Target, a DUF2203 domain-containing protein from Planctomycetota: MNKPQTEFQRTFTVEEANATLPLVRAICQDLSSLSHEVVERKERLSVLLAGRDENRDDLYRQELVQIEEELELDSQRIVEYVQELRDLGVEPKGGVEGLVDFPSMMDGRVVFLCWKLDEPEVLHWHEVEEGFSGRQPLVVGSGTRQSLDGSGSESGP

Starting minibinder: MSEKEKEKERLLKEMAKLLVRLERLAQFFRRALEAAKESAEEKGRPFDFDEFFGPEEEVVEQYFEKFEEAKEELEELFEEFEELQ

Modelled complex:
């Protein structure tokens, strides 16, 4: 059964999203680093469990307990990073890649401005029901009539 | 273990939770400060603390309020703990 659609706290213009980006980037860098560590810890746990001889070896049991404790702490930290992003009005979409969406209004409907940790600024968007693979560039005048920022488009290269 | 000792243990656990919360809130401020310094360097201007809170001021203020609330709770628990002496 589907959850009710989440109500967004705010919407961003492109300028507002880019102004927020220094802080969002700092959070996403820490979240991405932690997410990579979690992947590594889960792989180590899988190897230990695949060793399959679950004897009462104290060293083996101590290592299992330690990894499980570390993963529990990782989970709490991830929730906190996610909450920090959501408090800023930003939706985290992928911790490892540092992928986030900024809710935005385009032609009277909500879309997502899409940003990924390695990108220097917000330059893409996609429909709410699509994800990263459906992202499109924020280029006014390239065949689209959504010139919400029409006056500023001009100075040229 | 006496009722008094059980109550002290409960208070210490609650105080420890508040200390962890305060630490996590401080980490948010550290990241916000670093983001502000980075932004000022990109603009080629001296760091201006009032300018730092521009677009994110409301969120930063909410986190200051969260920090103050957690601090006040910790102080109240510390007073309760002292009264059990």
């Amino acid at each position: 059964m589907n959850k009710p659609q989440t109500e967004f706290q705010r919407t961003f213009t492109v300028e507002e999203a880019n102004a927020t980006l220094p802080l969002v980037r700092a959070i996403c860098q820490d979240l991405s680093s932690l997410s990579h560590e979690v992947v590594e810890r889960k792989e180590r746990l899988s190897v230990l469990l695949a060793g399959r001889d679950e004897n009462r070896d104290d060293l083996y049991r101590q290592e299992l307990v330690q990894i499980e404790e570390e993963l529990e702490l990782d989970s709490q930290r991830i929730v906190e990073y996610v909450q920090e992003l959501r408090d800023l009005g930003v939706e985290p979409k992928g911790g490892v890649e540092g992928l986030v969406d900024f809710p935005s209004m385009m032609d009277g409907r909500v879309v997502f401005l899409c940003w990924k940790l390695d990108e220097p600024e917000v330059l893409h968007w996609h429909e709410v029901e699509e994800g990263f693979s459906g992202r499109q560039p924020l280029v006014v005048g390239s065949g689209t009539r959504q010139s919400l920022d029409g006056s500023g488009s001009e100075s040229g290269p | 273990m006496s009722e008094k000792e059980k109550e002290k243990e409960r208070l210490l656990k609650e105080m420890a939770k508040l200390l962890v919360r305060l630490e996590r809130l401080a980490q948010f401020f550290r990241r916000a400060l670093e983001a502000a310094k980075e932004s000022a360097e990109e603009k080629g201007r001296p760091f201006d603390f009032d300018e730092f809170f521009g677009p994110e001021e409301e969120v930063v203020e909410q986190y200051f309020e969260k920090f103050e609330e957690a601090k006040e709770e910790l102080e109240e628990l510390f007073e309760e703990f002292e009264e059990l002496q």

All structures here are computed models, and all binding outcomes are predictions rather than measurements.

## Design 1

What happens when the binder's Phe28, in helix 1, changes to Tyr?

Result: Predicted binding is far weaker. Phe28 rests against target Leu23 and Glu84, whereas the variant cannot be placed reliably. This spot may have little tolerance for an added hydroxyl.

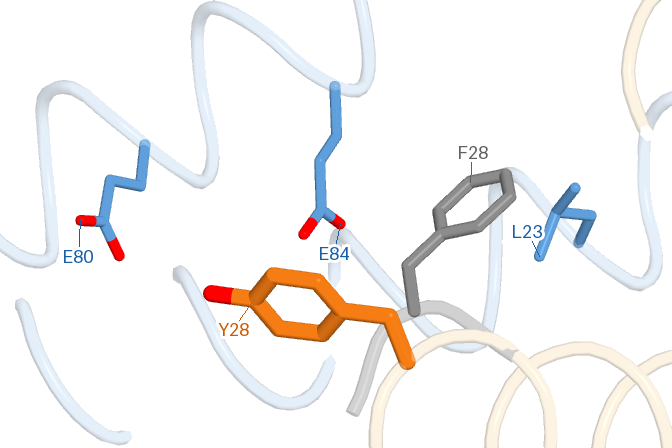
Phe28 to Tyr, overlaid on the parent's pose, with the old side chain gray, the new one orange, and target Leu23, Glu80 and Glu84 blue. Only one of the repeated predictions is pictured each time, with dashes for its possible hydrogen bonds; the text follows the consensus of the predictions, so the two can differ.

## Design 2

How does the binder fare with Arg24 to Ala in helix 1 and Phe67 to His in helix 2?

Result: It comes out far behind in the prediction, with no dependable docking. Arg24 forms a salt bridge with target Glu80 in the parent, while Phe67 has no stable target contact and might support the binder's fold. Neither change can be blamed alone.

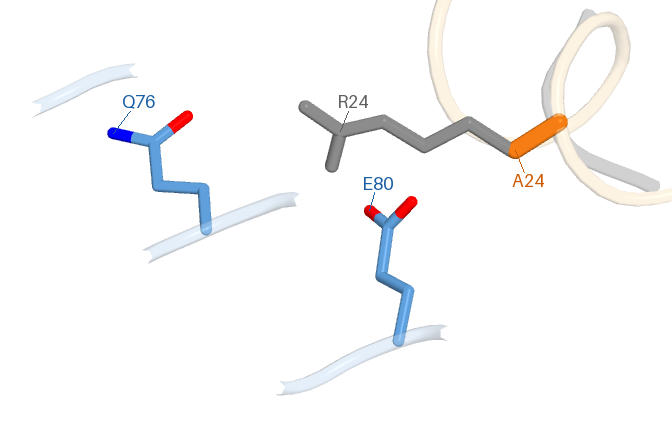
Arg24 to Ala, overlaid on the parent's pose near target Gln76 and Glu80.

## Design 3

What does Pro55 to Ala do in the binder's loop?

Result: The change is predicted to be neutral. Pro55 only grazes target Ala19, so Ala probably gives up little. Elsewhere, binder Arg30 gains a salt bridge to target Asp30, and binder Phe28 loses contact with target Leu23.

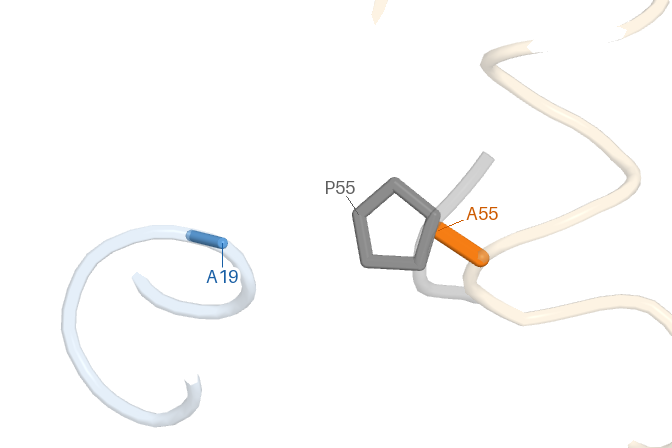
Pro55 to Ala beside target Ala19.

## Design 4

What follows from binder changes Arg24 to Glu, Arg31 to Phe and Glu56 to Lys?

Result: They are expected to reduce affinity greatly, and no reliable complex emerges. In the parent, Arg31 of helix 1 lies against target Ala26 and Ile27 and forms salt bridges to target Asp30 and Glu84, which Phe cannot do. Binder Glu24 might also repel target Glu80.

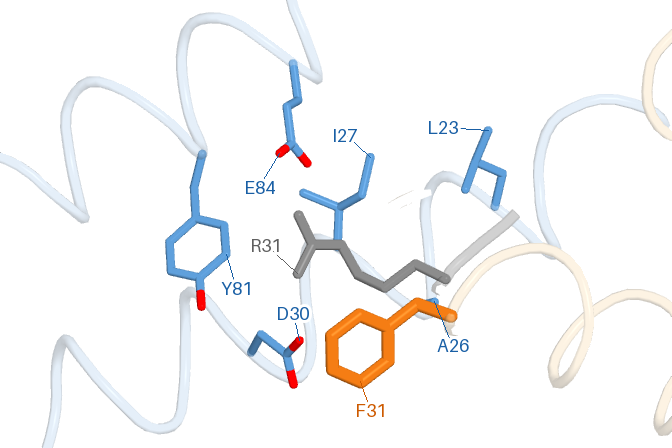
Arg31 to Phe, overlaid on the parent's pose near target Ile27, Asp30 and Glu84.

## Design 5

What if the binder takes Arg31 to Glu and Glu56 to Arg?

Result: The predicted effect is strongly negative, and the placement is uncertain. Glu31 would face the acidic target residues that Arg31 pairs with, suggesting repulsion. Replacing the loop's Glu56, which hydrogen-bonds to target Thr20 and touches target Leu88, may contribute.

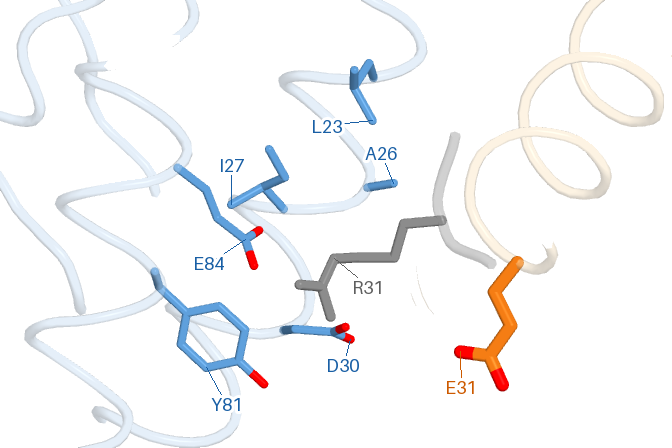
Arg31 to Glu, overlaid on the parent's pose near target Asp30 and Glu84.

## Design 6

How about Arg31 to His with Glu56 to Arg in the binder?

Result: Predicted binding is weaker, again without a trustworthy pose. Shorter and mostly uncharged, His is unlikely to reproduce the bridges to target Asp30 and Glu84, though its effect cannot be separated from that of binder Arg56.

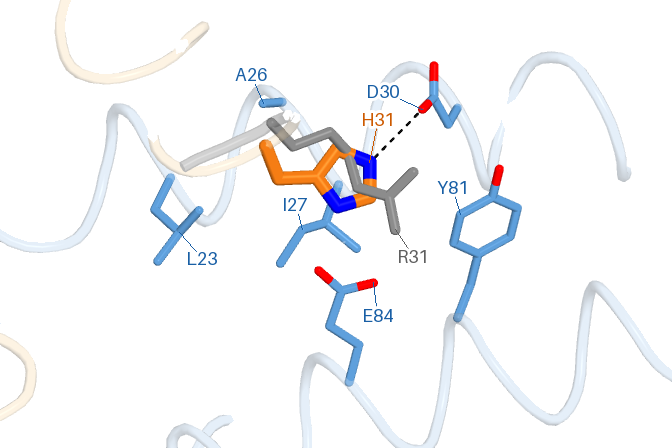
Arg31 to His near target Ala26, Ile27, Asp30 and Glu84.

## Design 7

What do the binder's Arg24 to Phe and Glu80 to Gln do together?

Result: The pair is predicted to be beneficial, and this design becomes the parent sequence. Position 24 trades its salt bridge for packing against target Glu80, Tyr81 and Glu84, suggesting that a nonpolar group suits it. The binder's own position 80, in helix 2, stays off the target, but its contribution is not isolated.

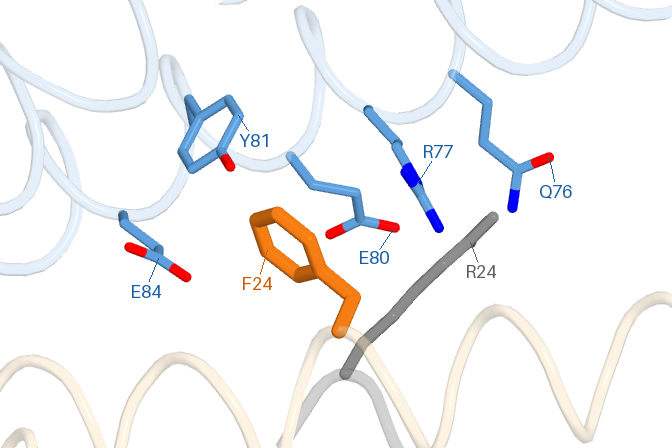
Arg24 to Phe among target Glu80, Tyr81 and Glu84.

## Design 8

What is the effect of Glu56 to Asn in the binder's loop?

Result: It is expected to reduce affinity. Here Glu56 forms a salt bridge with target Arg10, hydrogen-bonds to target Thr20 and rests on target Leu88. Asn merely brushes the latter two, so its shorter reach may be costly in this parent.

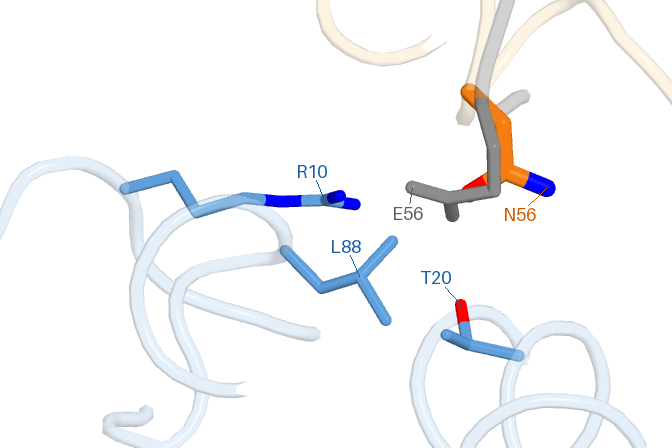
Glu56 to Asn with target Arg10, Thr20 and Leu88.

## Design 9

How does binder helix 1 respond to Glu23 to Lys, Phe24 to Glu and Phe28 to Lys?

Result: The set is predicted to be highly deleterious, leaving no convincing complex. Binder Glu23 pairs with target Arg77 in the parent, and both rings lie against the target. Reversing that charge while putting charges in place of the rings plausibly disrupts both pairing and packing.

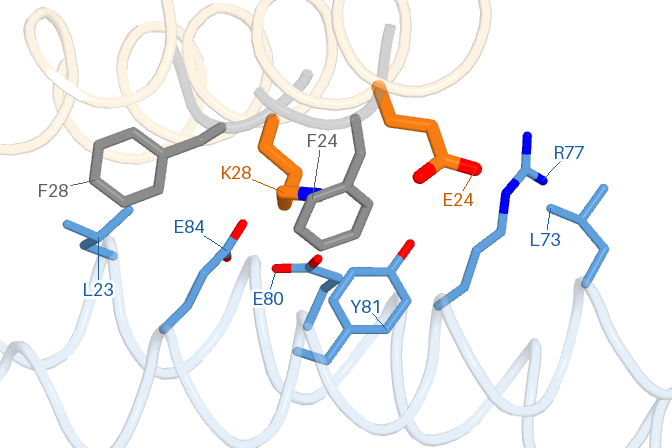
Phe28 to Lys and Phe24 to Glu, overlaid on the parent's pose near target Leu23, Glu80 and Glu84.

## Design 10

What happens with the binder's Phe24 to Ala alone?

Result: Predicted binding is stronger, and Ala24 enters the parent sequence. It keeps contact with target Glu80 but loses target Tyr81 and Glu84. Target Gln76 gains a backbone hydrogen bond with binder Lys17 and contact with binder Val20, so a small residue may let the helix settle closer. This also casts suspicion on Phe67 to His in design 2, although the backgrounds differ.

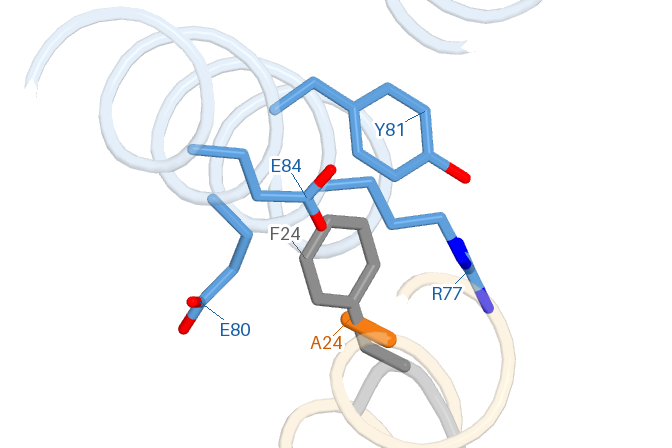
Phe24 to Ala near target Glu80, Tyr81 and Glu84.

## Design 11

What comes of Lys17 to Phe in binder helix 1, with Phe53 to Pro and Pro55 to Ile in the loop?

Result: The design comes out ahead in the prediction, and all three changes carry forward. Position 17 exchanges its hydrogen bond for packing across target Glu72, Leu73 and Gln76. Binder Ile55 meets target Leu23, binder Pro53 skims target Ala19, and binder Lys13 gains a salt bridge to target Glu72. Broader nonpolar contact is a plausible shared cause.

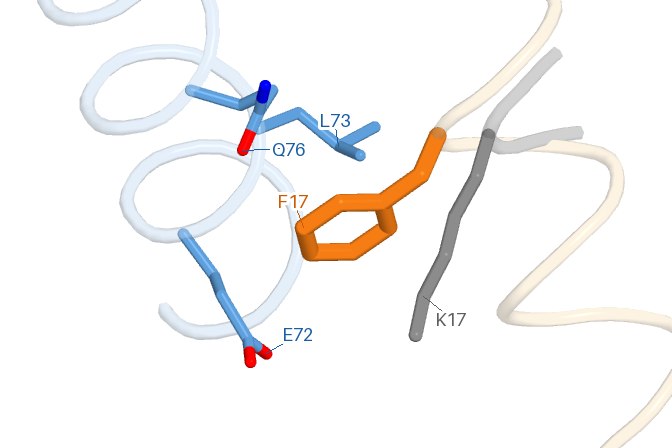
Lys17 to Phe against target Glu72, Leu73 and Gln76.

## Design 12

How do Ser39 to Ile in binder helix 1 and Glu56 to Gln in the loop fare?

Result: Together they are expected to enhance affinity, and both join the parent sequence. Ile39 reaches target Pro22, a nonpolar partner that Ser leaves unused. Gln56 gives up the bridge to target Arg10 but lies against target Leu88 and hydrogen-bonds to its backbone. Binder Glu38 also gains a bridge to target Arg25. Either change could be responsible.

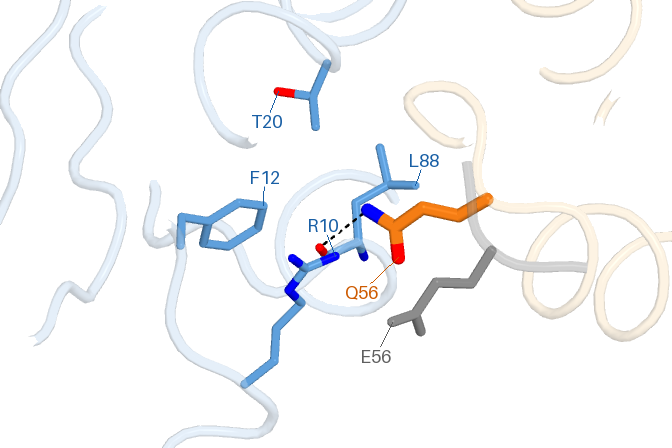
Glu56 to Gln near target Arg10, Thr20 and Leu88.

## Design 13

What does Ala16 to Lys do in binder helix 1?

Result: Predicted binding is essentially unchanged. Ala16 has no lasting target contact and Lys only grazes target Leu73, as might be expected at the interface's edge.

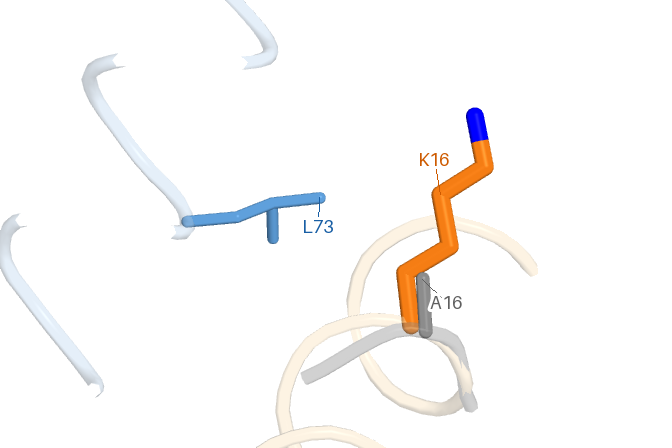
Ala16 to Lys beside target Leu73.

## Design 14

And if the binder's Ala16 to Lys comes with Glu58 to Met in helix 2?

Result: The predicted effect is negative. Lys16 brushes target Glu69 and Leu73, and binder Gln56 loses its hydrogen bond to target Leu88. Since Lys16 alone is neutral, Met58 is implicated, but position 58 has no stable target contact, before or after, to explain why.

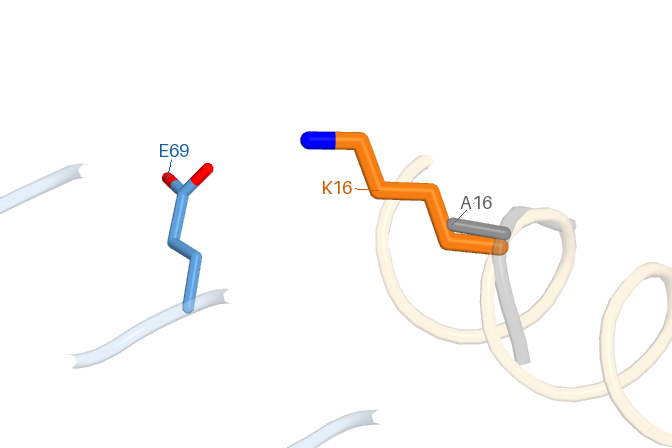
Ala16 to Lys beside target Glu69.

## Design 15

What about Arg21 to Lys in binder helix 1 and Asp50 to Glu in the loop?

Result: The pair is predicted to be neutral. Both changes preserve charge, Lys21 rests on target Glu80 as Arg does, and binder position 50 remains off the target.

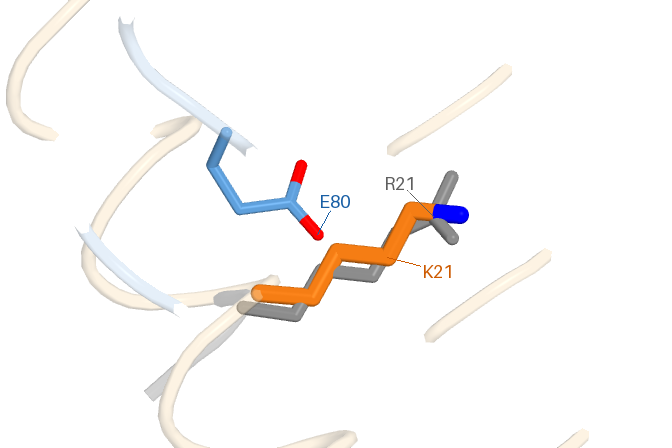
Arg21 to Lys beside target Glu80.

## Design 16

What follows from Phe17 to Arg, Ala24 to Ile and Ala35 to Val in binder helix 1?

Result: The design falls far behind in the prediction. Arg17 keeps target Gln76 but loses target Glu72 and Leu73. Ile24 adds contact with target Arg77 and Tyr81, while Val35 keeps target Pro22 but loses target Leu23. Binder Arg30 and Glu38 lose their salt bridges. The branched side chains may displace the helix, though losing the ring could also matter.

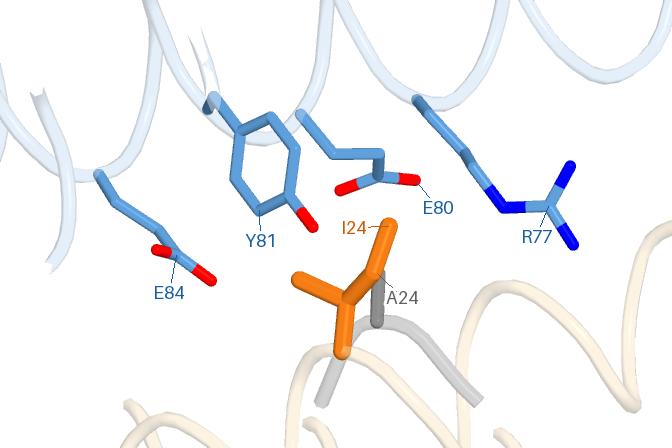
Ala24 to Ile among target Arg77, Glu80 and Tyr81.

## Design 17

How does the binder fare with Phe17 to Leu and Gln56 to Asn?

Result: It comes out about level in the prediction, and the parent sequence stays. Leu17 only skims target Glu72, Leu73 and Gln76, and Asn56 grazes target Leu88 without the hydrogen bond. The contacts do not explain why these losses cost so little.

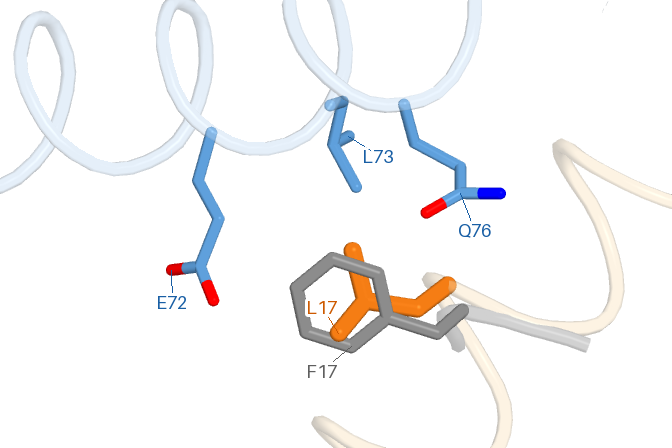
Phe17 to Leu near target Glu72, Leu73 and Gln76.

## What the target wants

Design 12 is the best overall, with far stronger predicted binding than the start: MSEKEKEKERLLKEMAFLLVRLEALAQFFRRALEAAKEIAEEKGRPFDFDEFPGIQEEVVEQYFEKFEEAKEELEELFEQFEELQ

It carries the binder changes Lys17 to Phe, Arg24 to Ala, Ser39 to Ile, Phe53 to Pro, Pro55 to Ile, Glu56 to Gln and Glu80 to Gln.

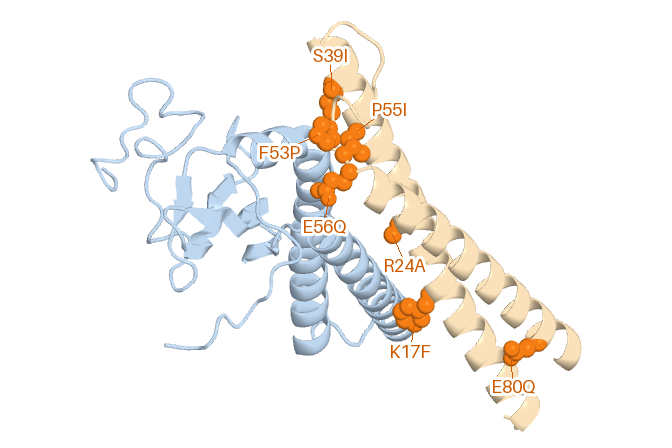
The whole final complex, with the target pale blue, the binder pale orange and side chains that differ from the start as orange spheres.

The predictions favor a nonpolar face on binder helix 1: Phe or Leu at 17 and Val20 near target Leu73, a small Ala24 against target Glu80, and Phe28, Ala35 and Ile39 over the target's Pro22 and Leu23 patch. Complementary charges accompany it, with binder Arg31 bridging target Asp30 and Glu84, and binder Glu23, Arg30 and Glu38 pairing with target Arg77, Asp30 and Arg25, respectively. The binder's polar Gln56 meets target Leu88, while its Val59, Tyr63 and Lys66, never varied, gather around target Asp87.

The predictions disfavor Tyr at binder position 28 and Asn in place of Glu56. On the less certain evidence of combined changes, they also argue against replacing the binder's Arg31, Glu58 or Phe67, reversing its paired charges, charging its nonpolar face, or putting branched side chains at 24 and 35.